Mutating a minibinder against archease

The starting design is a 94-residue minibinder that meets its target, the protein archease, with two helices and the loop between them.

Target sequence: MEKRYEFLDIATADRAFAAFGNTLEQAFANAALAMTEIITDTSKINKKMERKIHVEAQDDKALLYDWLSEILFIFDTEHVVFGEFVVTITHADSKWILDAVARGEVLARHEIRGEVKAITYHKMEIKKTDDGYRVQVIVDT

Starting design: GRYIEDEEIYEKIFSGIVKLFLEYYKLEKEVNRKFEYGSPKAKELKKKLSKIRDEISEIAERLVDGEFESAEEAEEEIEFQRKQLEKVKKKINQ

The predicted pose of the binder on its target:
């Protein structure tokens, strides 16, 4: 699967995207990239440092919400953006666990191209497809 | 500008900013749970939250850039935004 994400024309004032992967982990990684693309040009992010991320949730949509919220939180508090994510998802005993290594850098203020204020559950989708997975998210901007 | 050099004081200020962002996200979730997406009440509350979030971001940027003249200045800004978040929380529960 070559396409990682695409922005959708289903929200007027907010931004919506779909992200794709051969695995659920890849779709989650590409959702984080799509969200980051709202903030800055992801192709120009230098991978100078890494961050370990751990998230637990009761279902897959809550996991997606909390995953993206953690990425946003790190940006809001530390001005760090990531251009690469290696994601592992474990689902057992009604618990969803995500562990990731994210690689990126502190973003210079002049490289900020847009703003994400919050993740929403509105029209959130996680779908298994013939070729893998598709996730859909609307974020407040 | 000046910056906060004491590591323990810096970490205290940073922790305060983290708590502001956590409360902000909690209130965003509560608005989304309690009110219909795009409703007049949701729009009103999200507009207030958006302004507060912008102010919290500015505090975080000033801390990172070393622009606070004292820890007291930073703490006063944090406390002001904490009170603004509390006002929104009360409006959510009205």
């Amino acid at each position: 699967m070559e396409k990682r994400y695409e922005f959708l024309d289903i929200a007027t004032a907010d931004r919506a995207f779909a992200a794709f992967g051969n695995t659920l982990e890849q779709a989650f990684a590409n959702a984080a990239l799509a969200m980051t693309e709202i903030i800055t040009d992801t192709s120009k992010i230098n991978k100078k440092m890494e961050r370990k991320i751990h998230v637990e949730a009761q279902d897959d949509k809550a996991l997606l919400y909390d995953w993206l919220s953690e990425i946003l939180f790190i940006f809001d508090t530390e001005h760090v953006v990531f251009g690469e994510f290696v994601v592992t998802i474990t689902h057992a005993d009604s618990k969803w666990i995500l562990d990731a290594v994210a690689r990126g850098e502190v973003l210079a203020r002049h490289e900020i191209r847009g703003e994400v204020k919050a993740i929403t559950y509105h029209k959130m989708e996680i779908k298994k497809t013939d070729d893998g997975y598709r996730v859909q998210v609307i974020v407040d901007t | 500008g000046r910056y906060i050099e004491d590591e323990e004081i810096y970490e205290k200020i940073f922790s305060g900013i983290v708590k502001l962002f956590l409360e902000y996200y909690k209130l965003e979730k509560e608005v989304n749970r309690k009110f219909e997406y795009g409703s007049p009440k949701a729009k009103e509350l999200k507009k207030k939250l958006s302004k507060i979030r912008d102010e919290i971001s500015e505090i975080a940027e000033r801390l990172v850039d070393g622009e606070f003249e004292s820890a007291e200045e930073a703490e006063e800004e944090i406390e002001f935004q904490r009170k603004q978040l509390e006002k929104v929380k009360k409006k959510i529960n009205q």

Binder helix 1 lies against a target helix carrying Y65, F73, D76 and T77, and also reaches the strand residues K117 and A118. The binder's loop sits by target D14 and H122, while helix 2 faces the charged target residues R109, E115, K117 and D140. All structures and binding effects here are computed estimates, and it would take experiments to confirm them.

Design 1. Y37N changes the binder's loop tyrosine, which hydrogen bonds to target D14 and rests against H122. The predicted binding verdict is unfavorable. The mutant has no reliable pose, so its contacts can't be read. Asparagine can hydrogen bond too, but it probably lacks the reach and ring surface to serve both partners.

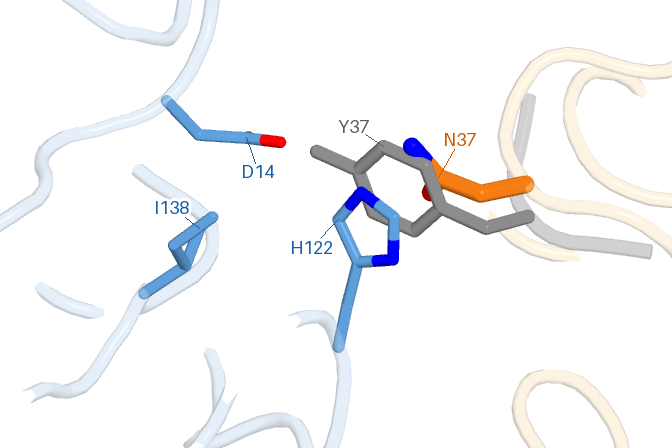
Y37N with target D14, H122 and I138, showing the old side chain in gray, the new one in orange and target residues in blue. Each close-up shows one of several predicted models, with close polar atoms joined by dashes; the text counts only contacts that most of the models share.

Design 2. Y24D replaces a helix 1 tyrosine that hydrogen bonds to the backbone of target K117. The predicted call is much worse, and the binder can't be placed with confidence. Aspartate is likely too short for that bond and, once charged, cannot donate a hydrogen as the tyrosine hydroxyl does.

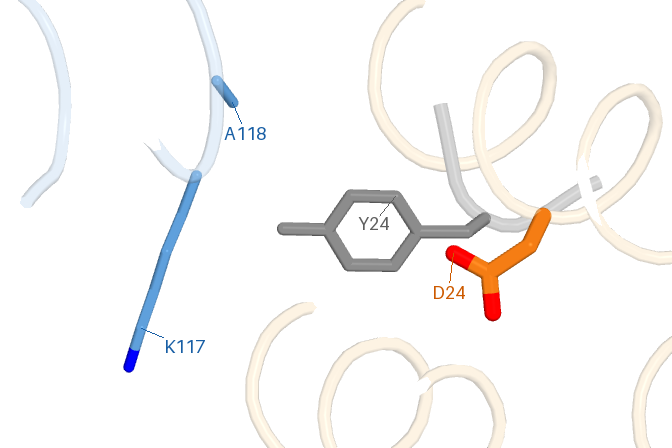
Y24D beside target K117 and A118.

Design 3. S50T adds a methyl group to a helix 2 serine that touches and hydrogen bonds to target K117. Binding is expected to decrease relative to the best design so far, still the starting one. No dependable pose emerges. Since the hydroxyl survives, the trouble may be crowding, or threonine's poorer fit in a helix.

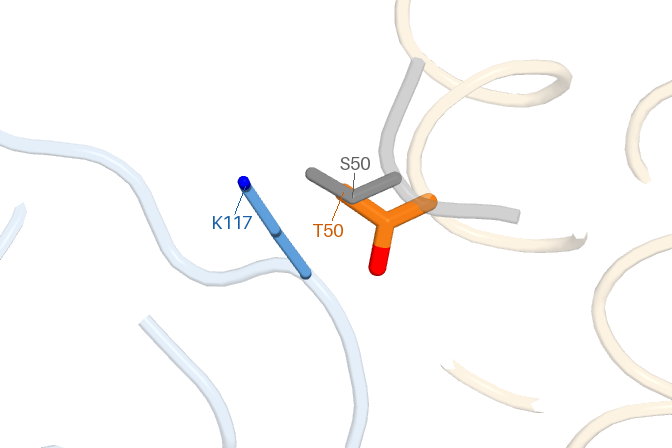
S50T next to target K117.

Design 4. E61S shortens a helix 2 glutamate that forms a salt bridge with target R109. Under this mutation, predicted affinity holds steady. The serine still touches R109 without the charge pairing, which suggests the bridge adds little. The mutation is not kept.

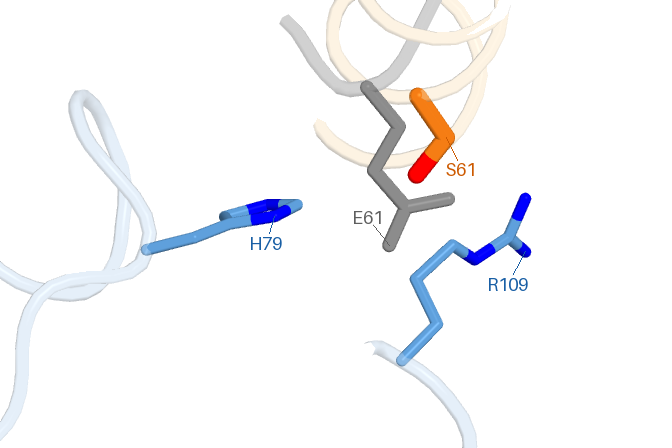
E61S with target H79 and R109.

Design 5. K29R swaps a helix 1 lysine that lies against target Y65 and pairs with D66. Were the binder to take it on, the expected result would be no real change in binding. Arginine keeps the Y65 contact but loses the salt bridge, so that bridge seems dispensable. The lysine stays.

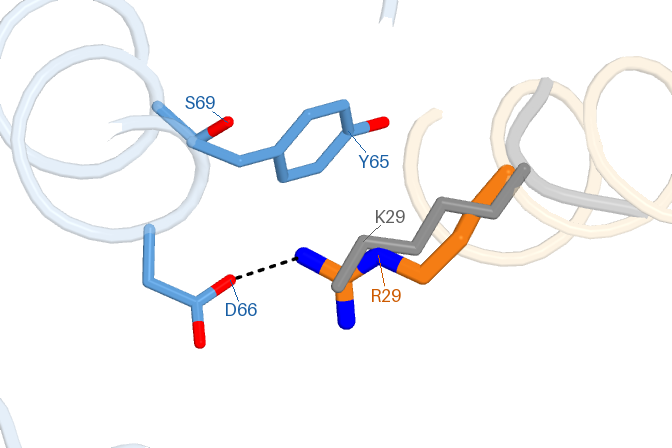
K29R among target Y65, D66 and S69.

Design 6. D65N neutralizes the binder's other salt bridge partner for target R109, also on helix 2. The computed verdict is neutral, and the mutation is set aside. Asparagine makes no lasting target contact. Either acid facing R109 can apparently go, though these single mutations say nothing about losing both.

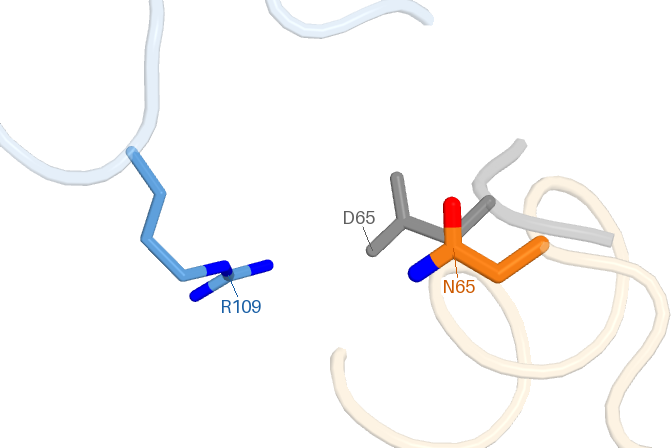
D65N near target R109.

Design 7. K46S removes a helix 2 lysine that pairs with target D140. The predicted call is no difference, so the starting design stands. Serine has no stable contact with the target. An exposed ion pair often gains little over leaving both charges in water, which may be the case here.

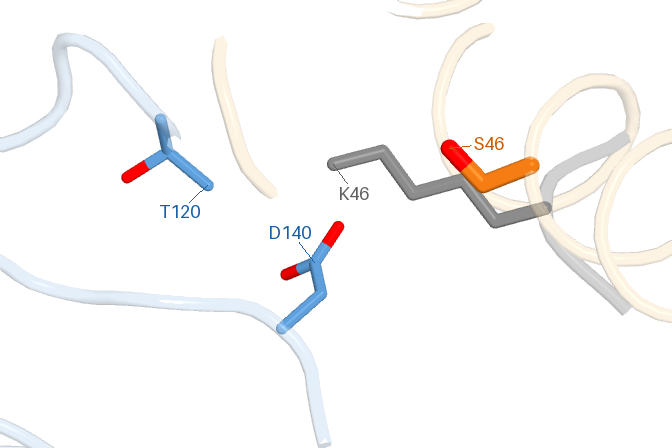
K46S with target T120 and D140.

Design 8. E7P puts proline early in helix 1, where the glutamate has no regular target contact. Binding is expected to stay level. The proline is also clear of the target and is not kept. Proline usually disrupts helices, but it is often tolerated near their start, which may explain the result.

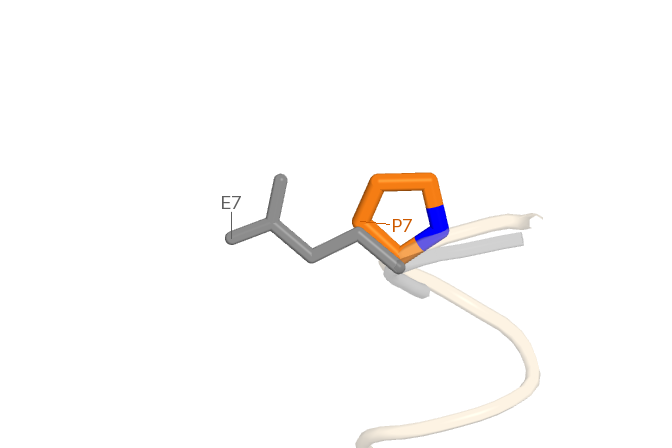
E7P, with no target residue close enough to be drawn.

Design 9. Y25K replaces a helix 1 tyrosine that sits against target L72 and F73 and hydrogen bonds to D76. Predicted affinity is about unchanged. The lysine keeps contact with F73, reaches S69 and forms a salt bridge with E70. The new interactions plausibly offset the lost ones, and with no net gain the tyrosine stays.

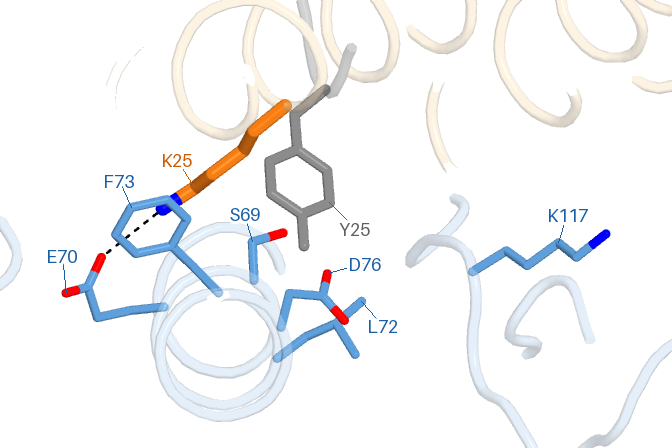
Y25K with target S69, E70, L72, F73, D76 and K117.

Design 10. R53A truncates a helix 2 arginine that forms salt bridges with target D76 and E115, leans on E115 and K117, and hydrogen bonds to the V116 backbone. The predicted result is a loss of binding, with no trustworthy pose. A methyl group presumably leaves this polar site unfilled and the two acids without their partner.

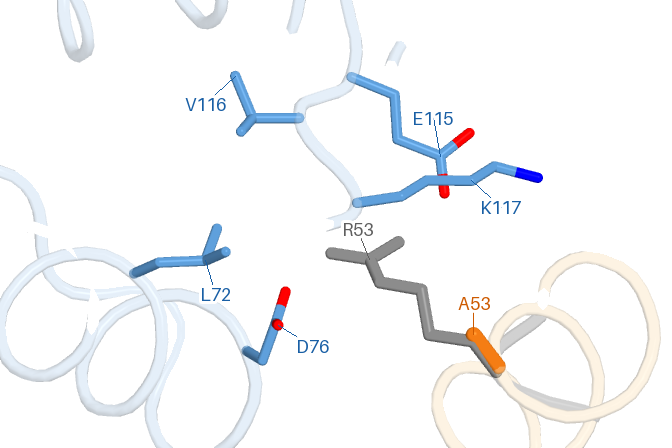
R53A with target L72, D76, E115, V116 and K117.

Design 11. F14Y adds a hydroxyl to a helix 1 phenylalanine that only grazes target T77. The predicted verdict is strongly favorable, and this becomes the best design so far. The tyrosine brushes T77 and E78. A hydroxyl may suit that polar edge better than a bare ring, but such light contacts don't explain the size of the gain.

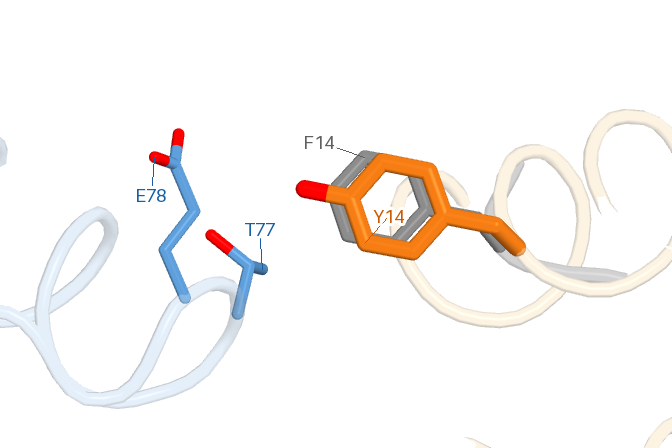
F14Y beside target T77 and E78.

Design 12. E61M, made on the F14Y design, replaces the helix 2 glutamate that touches and pairs with target R109. The computed call is no difference, and it is not kept. Methionine lies against target H79 and R109, while binder V18 loses its packing with T77 and binder Y25 with L72 and D76. As with serine, the charge at position 61 looks optional.

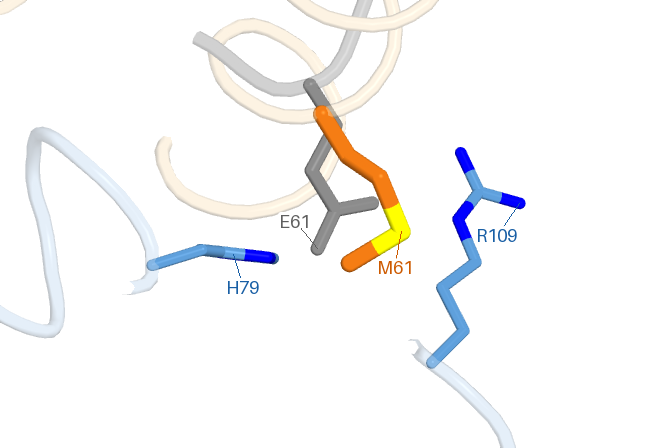
E61M with target H79 and R109.

Design 13. K29M puts an uncharged chain in place of the lysine that contacts target Y65 and D66. Binding is expected to fall sharply relative to the F14Y design. Methionine keeps Y65 but loses the salt bridge. Binder N32 also loses hydrogen bonds to Y65 and the I119 backbone, and binder Y25 stops packing against D76, though binder E61 picks up H79. The missing bridge is an unlikely explanation by itself, since K29R loses it too.

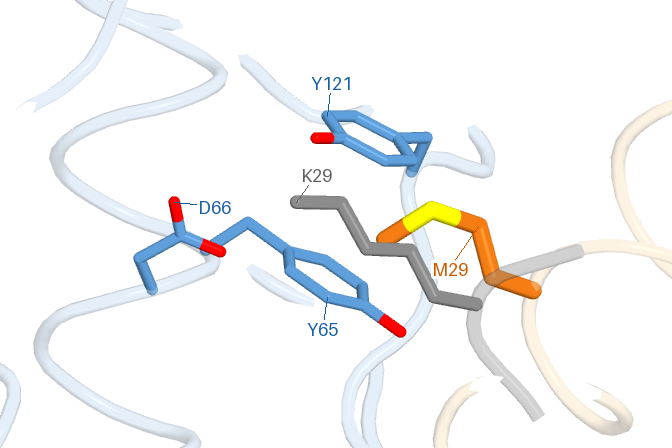
K29M with target Y65, D66 and Y121.

Design 14. K29L tries a branched hydrophobic residue in place of the same lysine, again facing target Y65 and D66. Predicted affinity holds steady, and the lysine stays. Leucine touches both Y65 and Y121. The salt bridge and both binder N32 hydrogen bonds vanish, as with methionine, and binder F21 loses F73. The added Y121 contact may compensate.

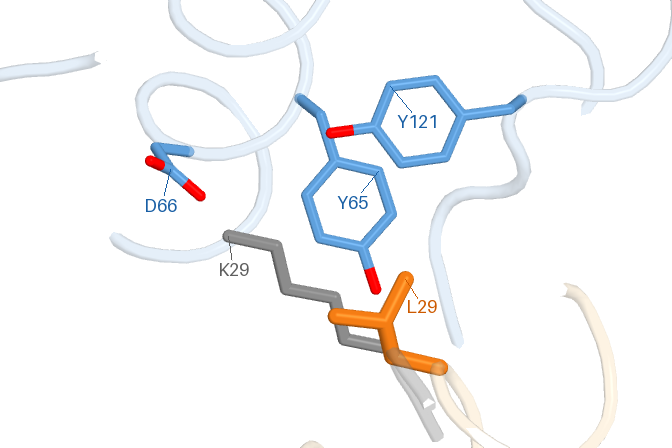
K29L with target Y65, D66 and Y121.

Design 15. F21H changes a helix 1 phenylalanine that rests on target F73, D76 and T77. Were the binder to adopt it, binding would be predicted to weaken. Histidine touches the same residues, so the difference probably lies in the quality of the packing: a smaller, more polar ring is a poorer partner for F73.

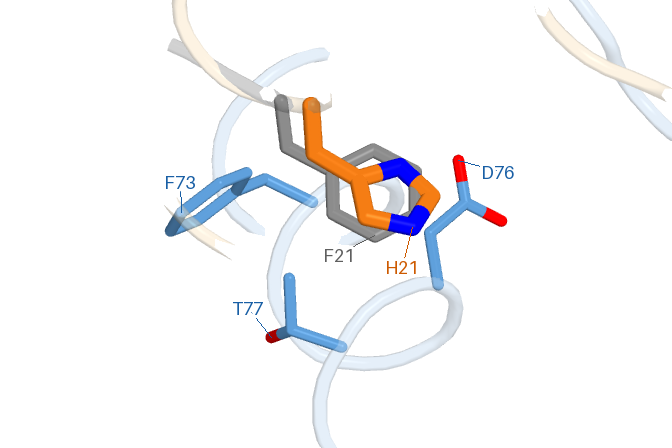
F21H against target F73, D76 and T77.

Design 16. L22R puts a charge in place of a helix 1 leucine that contacts target F73. The computed verdict is strongly favorable, making F14Y/L22R the best design so far. Arginine keeps the F73 contact and adds a salt bridge with E70. Its long chain likely does the leucine's job while its tip reaches the neighboring acid.

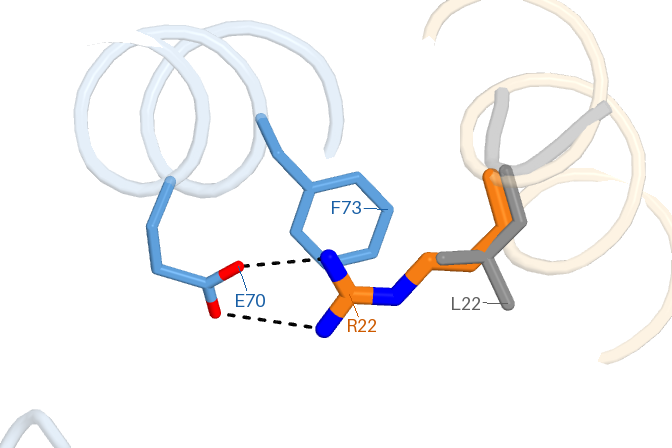
L22R with target E70 and F73.

Design 17. K29V, made on F14Y/L22R, shortens the lysine that meets target Y65 and D66. The predicted call is much worse. Valine touches only Y65. Binder V18 loses its packing with T77 and binder Y25 with D76, while binder R53 gains a hydrogen bond to the V116 backbone. Valine's short reach and low helix propensity may hurt, but the contacts don't cleanly explain why arginine and leucine are tolerated here and methionine and valine are not.

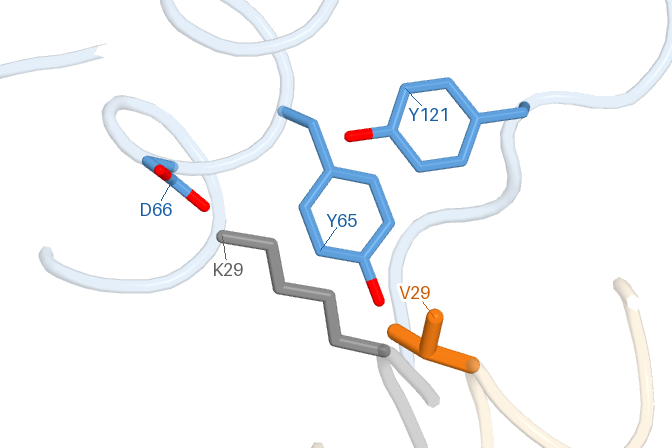
K29V with target Y65, D66 and Y121.

Design 18. R53H replaces the helix 2 arginine that bridges target D76 and E115 and leans on E115 and K117. Binding is expected to increase relative to F14Y/L22R, and the mutation is kept. Histidine hydrogen bonds to both acids and sits against D76 and K117, while binder S50 gains a backbone hydrogen bond to K117. Taken with R53A, this suggests the site needs a polar side chain that engages both acids, but not necessarily a full positive charge.

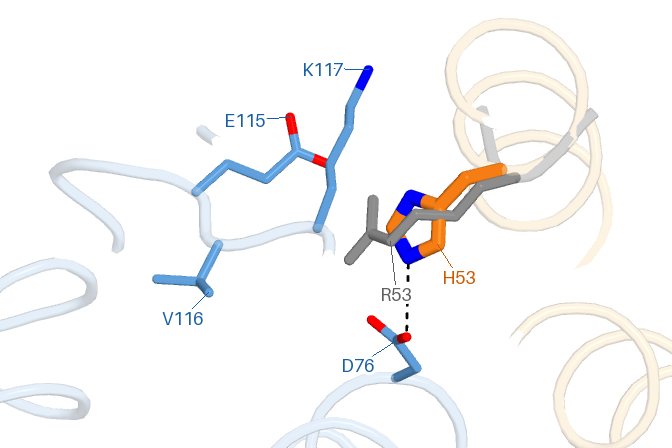
R53H with target D76, E115, V116 and K117.

The best design overall is F14Y/L22R/R53H, predicted to bind far better than the start and with a confidently modelled interface. In this complex binder Y14 hydrogen bonds to the backbone of target T77, a possible reason the hydroxyl helps.

Final design: GRYIEDEEIYEKIYSGIVKLFREYYKLEKEVNRKFEYGSPKAKELKKKLSKIHDEISEIAERLVDGEFESAEEAEEEIEFQRKQLEKVKKKINQ

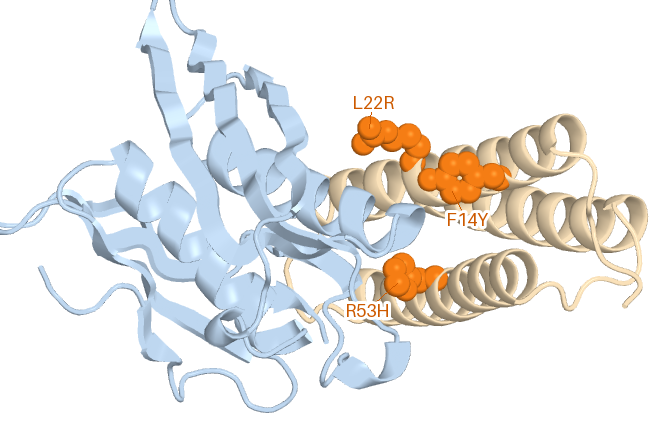
The whole final complex, with the target in pale blue, the binder in pale orange and side chains that differ from the start as orange spheres.

So what does this target want? On binder helix 1, the predictions favor nonpolar cover for target F73, with phenylalanine rather than histidine at position 21. Beside that patch they favor side chains that pack and also offer a polar tip: tyrosine at 14 for target T77, and arginine at 22 for F73 and E70. Binder position 25 takes tyrosine or lysine. Position 29, against target Y65, is best left as lysine, with arginine and leucine tolerated and methionine and valine to be avoided.

Around target D76, E115 and K117, the predictions favor well-fitted hydrogen bonding from binder Y24, S50 and H53, with Y37 holding the loop against target D14 and H122. Avoid aspartate at 24, asparagine at 37, threonine at 50 and alanine at 53. The salt bridges from binder positions 46, 61 and 65 each appear expendable on their own.